A binder for this site on a DUF664 domain-containing protein from Nocardia faced a mixed chemical problem. Aromatic and aliphatic side chains lay among charged ones, so covering the greasy surface risked burying polar groups without partners.

Target sequence: MPHGARRSIVQIGWVAWSSSTHKCLWSQSVSQHLAGERETLTGVLEFHRETLARKCSGLTADQLRLRAVEPSALSLLGLVRHLTDVELGWFARIMSGADTPFAYWQADTPDGSDVDVDDADVDESLRLWHSACARSREIVAACDSLDTVGVYQRTGNRYSLRWILTHMIQEYARHNGHADLIRERIDGQTGT

Starting minibinder, 64 residues: PRFLRAMARQNPQAARLYRQIVRDGDTESLEILLSGLRHAYDHGYDQFFVDEFLDWLAEFRRRR

All structures and changes in binding were computed, and none was measured. Each candidate was compared with its parent, the best design up to that point. Substituted residues belong to the binder, and their contact partners to the target.

## Candidate 1

Asp51 to Asn and Glu52 to Leu altered the binder's fourth helix. Asp51 had hydrogen-bonded to Tyr152 and paired with Arg154, while Glu52 had paired with Arg93 and touched Phe102. The binder bearing both was predicted to underperform the parent badly. No reliable pose emerged, perhaps because two salt bridges were removed at once.

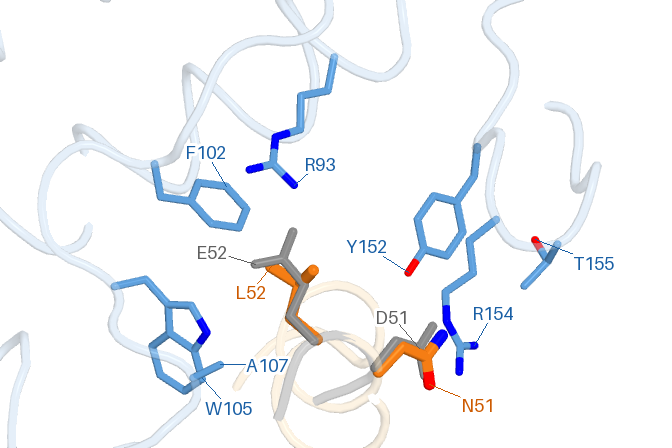
Asp51 to Asn and Glu52 to Leu, overlaid on the parent's pose near Arg93, Tyr152 and Arg154, with old side chains gray, new ones orange and target residues blue. These views use one predicted model apiece and draw its polar contacts as dashes; the text follows the consensus of the predictions, so the two can differ.

## Candidate 2

Phe48 to Gln came with Phe49 to Leu. Phe48 had rested against Gly89, Trp90, Ile94, Phe102 and Tyr152, and Phe49 against Asp85, Val86, Phe102 and Trp105. With these substitutions, binding would probably be severely compromised. The binder could not be placed with confidence, suggesting that one or both rings anchored it.

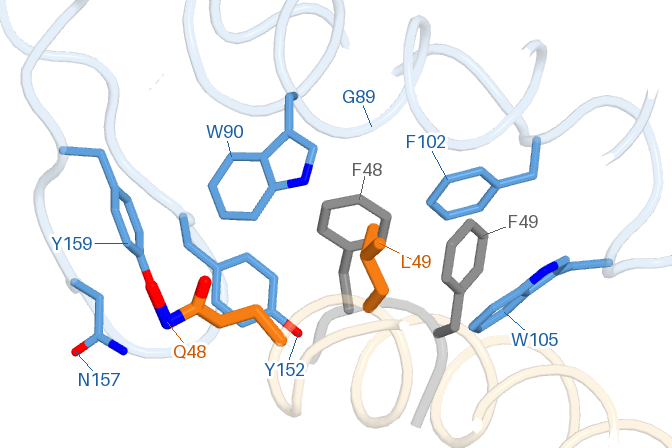
Phe48 to Gln and Phe49 to Leu beside the target's Trp90, Phe102 and Trp105.

## Candidate 3

The substitutions were His39 to Phe, His43 to Tyr and Glu52 to Asp. His39 had touched Asp111 and hydrogen-bonded to Pro110's backbone, His43 had grazed Arg174, and Glu52 had bridged to Arg93. The combination was a predicted gain for binding and became the parent.

Phe39 lay against Asp111, Gly112 and Val115. Tyr43 covered Ala73 and Leu74, hydrogen-bonding to Ala73's backbone and, through its own backbone, to Arg174. Asp52 kept the salt bridge. The larger rings plausibly made better use of the target's loops, though no substitution was tested alone.

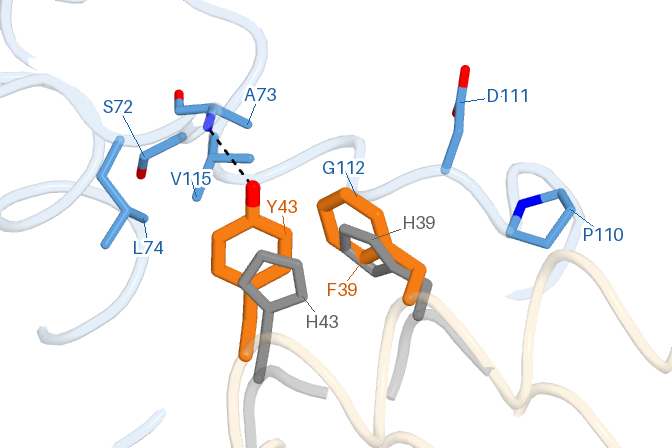
His39 to Phe and His43 to Tyr near the target's Ala73, Leu74, Asp111 and Val115.

## Candidate 4

Tyr43 to Arg replaced the ring on Ala73 and Leu74, and Asp52 to Leu replaced Arg93's partner. Predicted binding fell sharply. No dependable pose was found; losing either the ring or the acid could have been responsible.

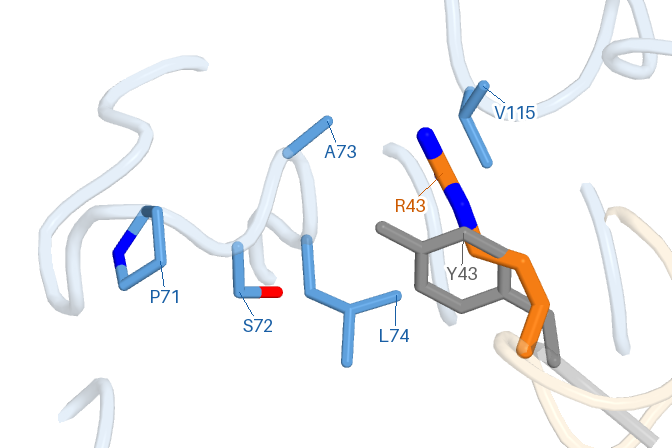
Tyr43 to Arg near the target's Ala73 and Leu74.

## Candidate 5

Phe39 to Val, Asp46 to Asn and Phe53 to Tyr came together. Phe39 had covered Asp111, Gly112 and Val115, and Phe53 had touched Pro110. Asp46 had hydrogen-bonded to Trp90 and His167, close to the like charge of Glu171. This binder underperformed the parent in the prediction.

Asn46 kept both bonds and added one to Glu171, and Tyr53 still met Pro110. However, Val39 reached only Asp111, and the binder's Tyr45 lost His82 and Trp105. Lost packing may have outweighed any relief of repulsion.

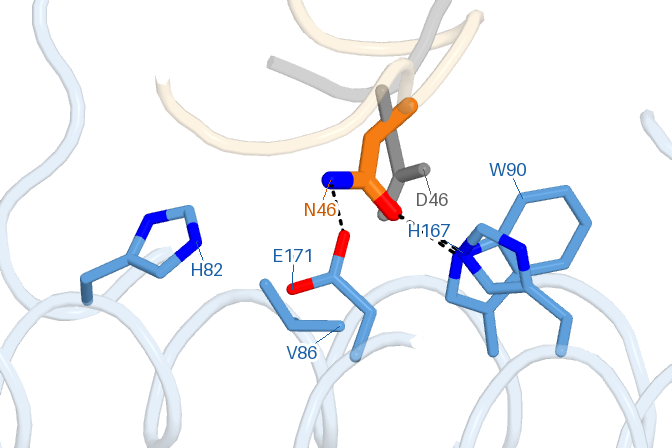
Asp46 to Asn among the target's Trp90, His167 and Glu171.

## Candidate 6

Phe53 to Val and Trp56 to Tyr changed rings that had touched, respectively, Pro110 and the Ala107–Asp108 pair. If both were made, binding would probably be compromised. Yet Val53 met Trp105, Ala107 and Pro110, and Tyr56 kept the same partners. The contacts offered no clear explanation, although smaller side chains may have buried less surface.

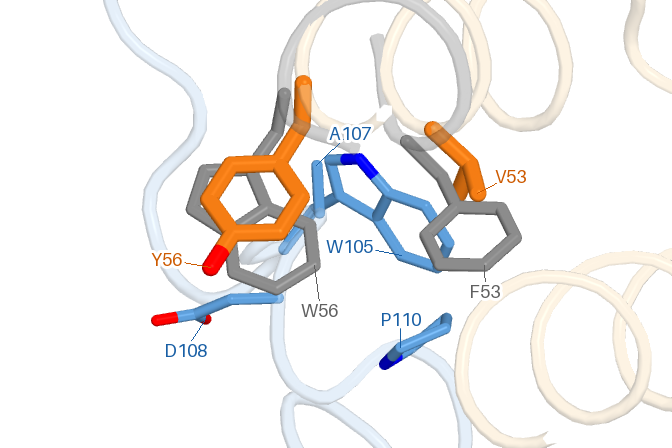
Phe53 to Val and Trp56 to Tyr near the target's Trp105, Ala107, Asp108 and Pro110.

## Candidate 7

Phe39 to His and Tyr43 to Asn exchanged the rings resting on Asp111, Gly112 and Val115, and on Ala73 and Leu74. The pair was a computed loss for binding. His39 recovered its bond to Pro110, but Asn43 kept only the backbone bond to Arg174, and the binder's Tyr45 lost Asp114. Small polar groups apparently could not replace the aromatic packing.

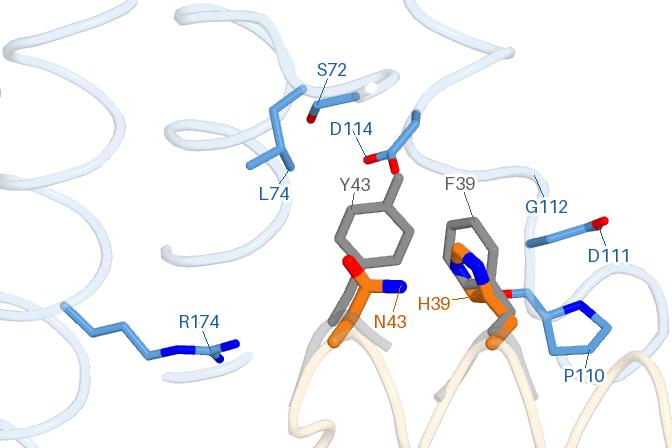
Phe39 to His and Tyr43 to Asn near the target's Leu74, Pro110, Asp111 and Arg174.

## Candidate 8

Tyr43 to Ala removed the ring on Ala73 and Leu74, while Asp55 to Asn neutralized a salt-bridge partner of Arg154. Binding was reduced, according to the model. Ala43 retained just its backbone bond, and Asn55 held Arg154 by a hydrogen bond alone. Lost packing and lost charge could each have contributed.

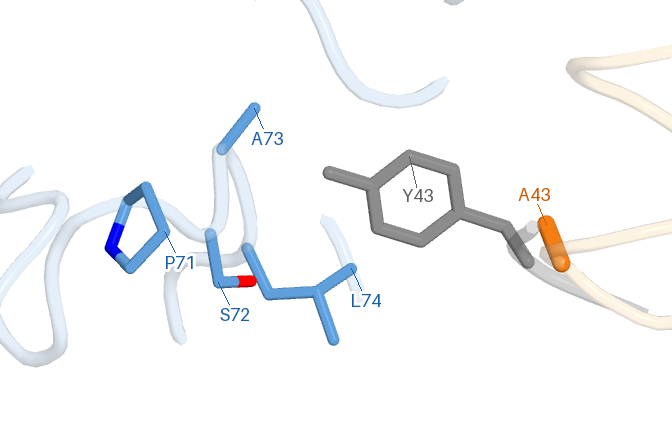
Ala in place of Tyr43, near the target's Ala73 and Leu74.

## Candidate 9

The substitutions were Ile32 to Thr, Asp46 to Tyr and Phe48 to Tyr. Ile32 had no stable partner, Asp46 had bonded to Trp90 and His167, and Phe48 had occupied the patch around Gly89. This binder was predicted to underperform the parent by a wide margin. Its pose was uncertain, but crowding at 46 or a buried hydroxyl at 48 were plausible causes.

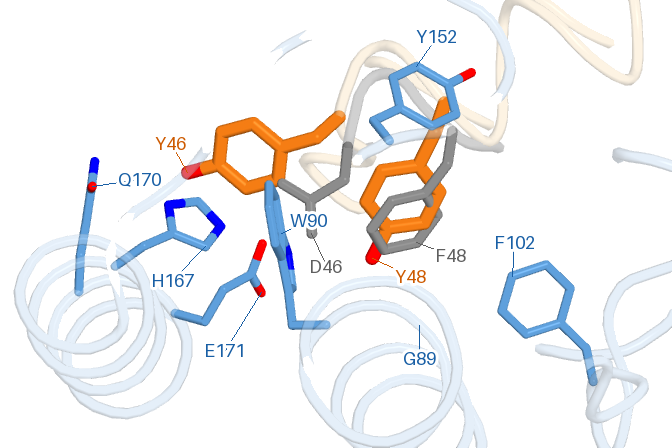
Asp46 to Tyr and Phe48 to Tyr near the target's Gly89, Trp90 and His167.

## Candidate 10

Asp52 to Glu lengthened Arg93's partner, and Phe53 to Leu replaced the ring on Pro110. With both, binding would probably be weakened. Glu52 kept the bridge and added Phe102 and Trp105, while Leu53 touched Trp105 and Pro110. Elsewhere, the binder's Phe39 lost Gly112 and its Tyr43 lost the bond to Ala73, so a shifted fit may have offset the additions.

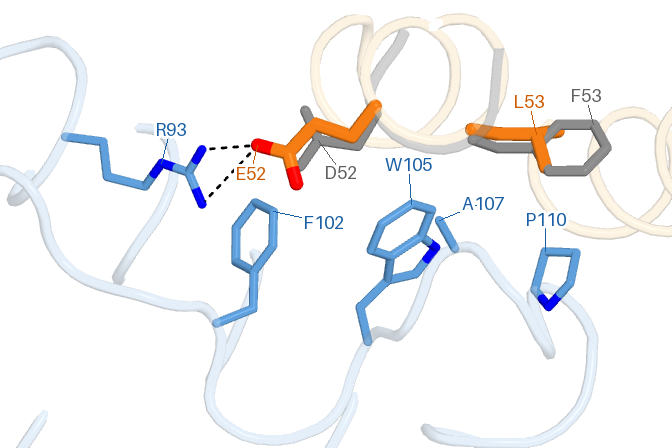
Asp52 to Glu and Phe53 to Leu near the target's Arg93, Trp105 and Pro110.

## Candidate 11

Ala8 to Leu accompanied Gln47 to Phe. Ala8 had made no lasting contact, and Gln47 had touched only Tyr152. The pair was a predicted gain for binding and was carried forward. Leu8 stayed out of the interface, whereas Phe47 nestled against Trp90, Ile94, Tyr152 and Tyr159. Filling this hydrophobic patch was the likelier cause, though it was not isolated.

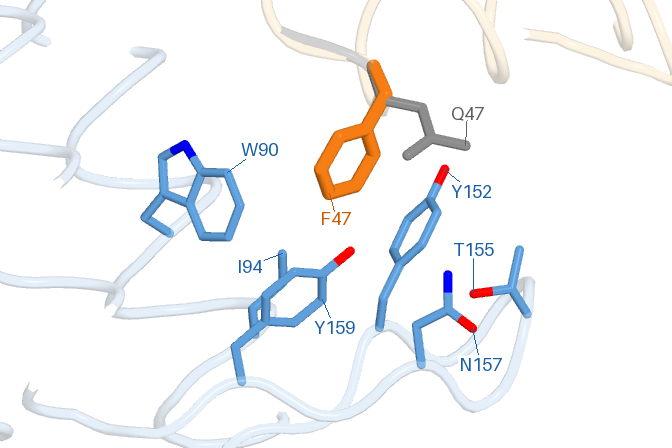
Gln47 to Phe among the target's Trp90, Ile94, Tyr152 and Tyr159.

## Candidate 12

Leu33 to Ile changed a residue without a regular partner, and Asp52 to Glu again lengthened the acid facing Arg93. Modelled binding improved, making this the parent. Ile33 made no persistent contact, while Glu52 kept the bridge and reached Phe102. The extra methylene may have helped, but Ile33 could have acted indirectly. In hindsight, Leu53 became the likelier culprit in candidate 10.

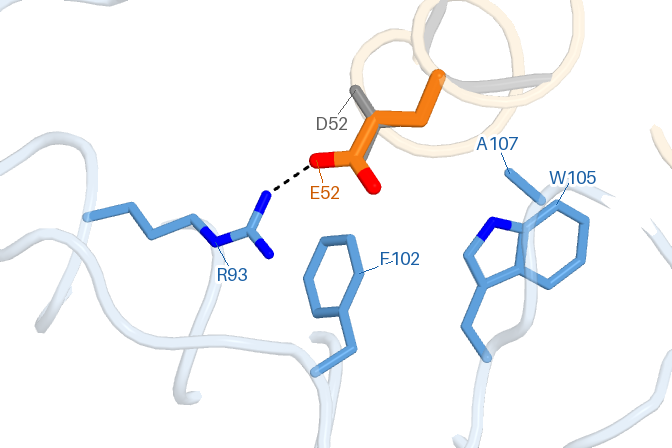
Asp52 to Glu beside the target's Arg93 and Phe102.

## Candidate 13

Phe47 to Tyr added a hydroxyl to the ring among Trp90, Ile94, Tyr152 and Tyr159, and Glu52 to Leu removed Arg93's partner. The binder bearing both fell far below the parent in the prediction. Tyr47 hydrogen-bonded to Tyr159 but lost Ile94, and Leu52 touched Phe102 and Trp105. Every candidate carrying Leu52 had fared very poorly, suggesting that packing could not replace the salt bridge, though each carried another substitution.

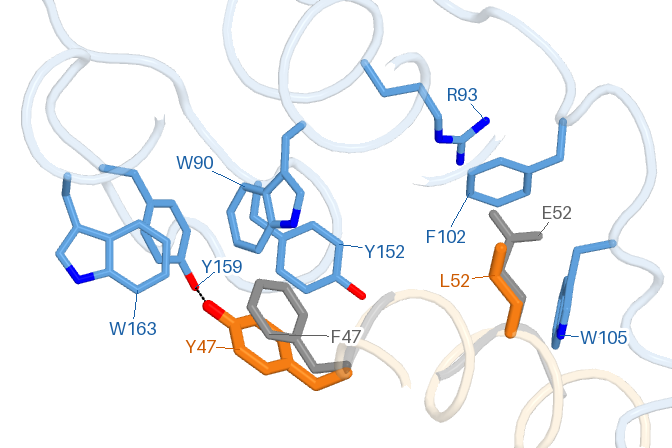
Phe47 to Tyr and Glu52 to Leu near the target's Arg93, Phe102 and Tyr159.

## Candidate 14

Asp46 to Trp came with Phe49 to Lys. Asp46 had bonded to Trp90 and His167, and Phe49 had lain against Asp85, Val86, Phe102 and Trp105. If both were made, binding would probably be greatly impaired. No convincing pose resulted, consistent with excess bulk in a polar niche or a charge on a largely hydrophobic surface.

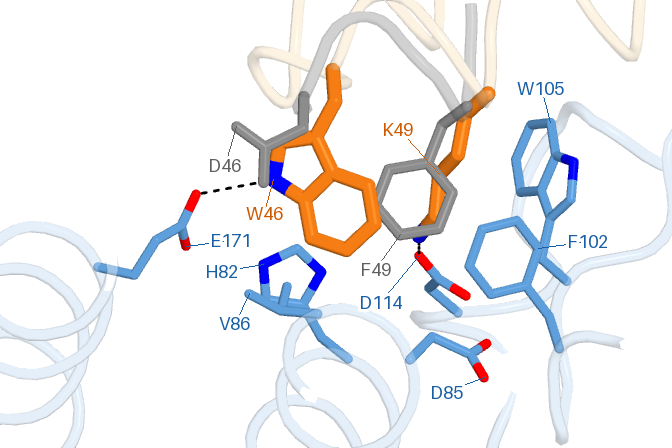
Asp46 to Trp and Phe49 to Lys near the target's Val86, Phe102, Trp105 and Glu171.

## Candidate 15

Tyr45 to Arg and Asp46 to Pro altered a binder loop. Tyr45 had touched His82 and Trp105 and hydrogen-bonded to Asp114, while Asp46 had held Trp90 and His167. The pair was a predicted loss for binding. Arg45 formed a salt bridge with Asp114 but left Trp105, and Pro46 merely brushed His82 and Val86. One new ion pair apparently did not repay the lost packing and hydrogen bonds.

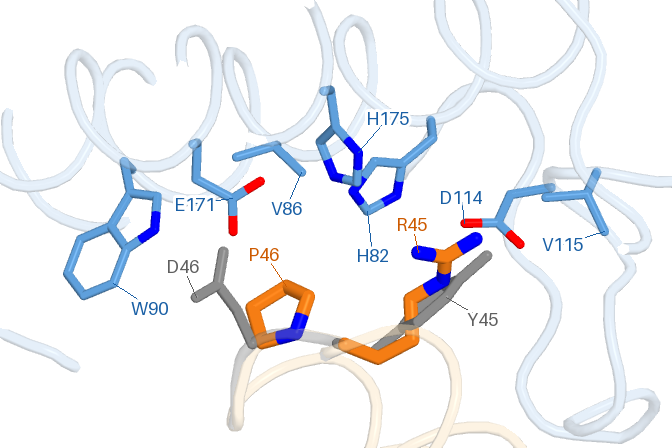
Tyr45 to Arg and Asp46 to Pro near the target's His82, Trp90 and Asp114.

## What the predictions favored

Candidate 12 was the best overall, with a confidently modelled interface and predicted binding far better than the start. It carried Ala8 to Leu, Leu33 to Ile, His39 to Phe, His43 to Tyr and Gln47 to Phe.

Final sequence: PRFLRAMLRQNPQAARLYRQIVRDGDTESLEIILSGLRFAYDYGYDFFFVDEFLDWLAEFRRRR

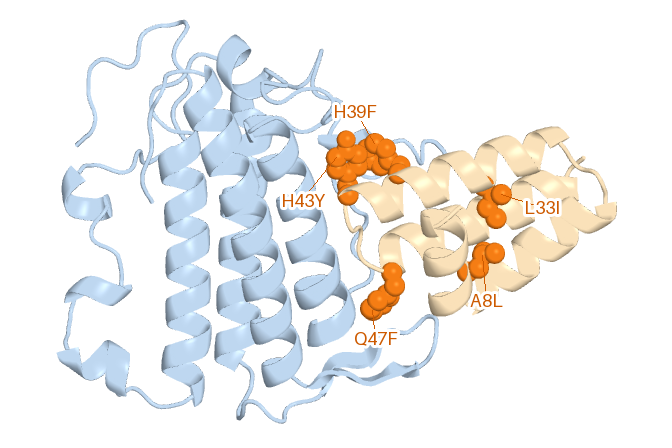
The final complex, with the target pale blue, the binder pale orange and side chains differing from the start as orange spheres.

The predictions favored an aromatic core of binder Phe47, Phe48 and Phe49 over the target's Trp90, Ile94, Phe102 and Trp105. Around it, the binder's Phe39, Tyr43, Tyr45, Phe53 and Trp56 covered the target's loops. Acids suited the target's arginines, with Glu52 facing Arg93, and Asp51 and Asp55 facing Arg154. Binder position 46 suited a small hydrogen-bonding side chain, such as Asp, for the target's Trp90 and His167.

Because substitutions came in groups, the warnings remained inferences. The predictions disfavored shrinking the rings, adding polar groups to the core, placing bulk or proline at 46, and neutralizing the acids that faced arginine.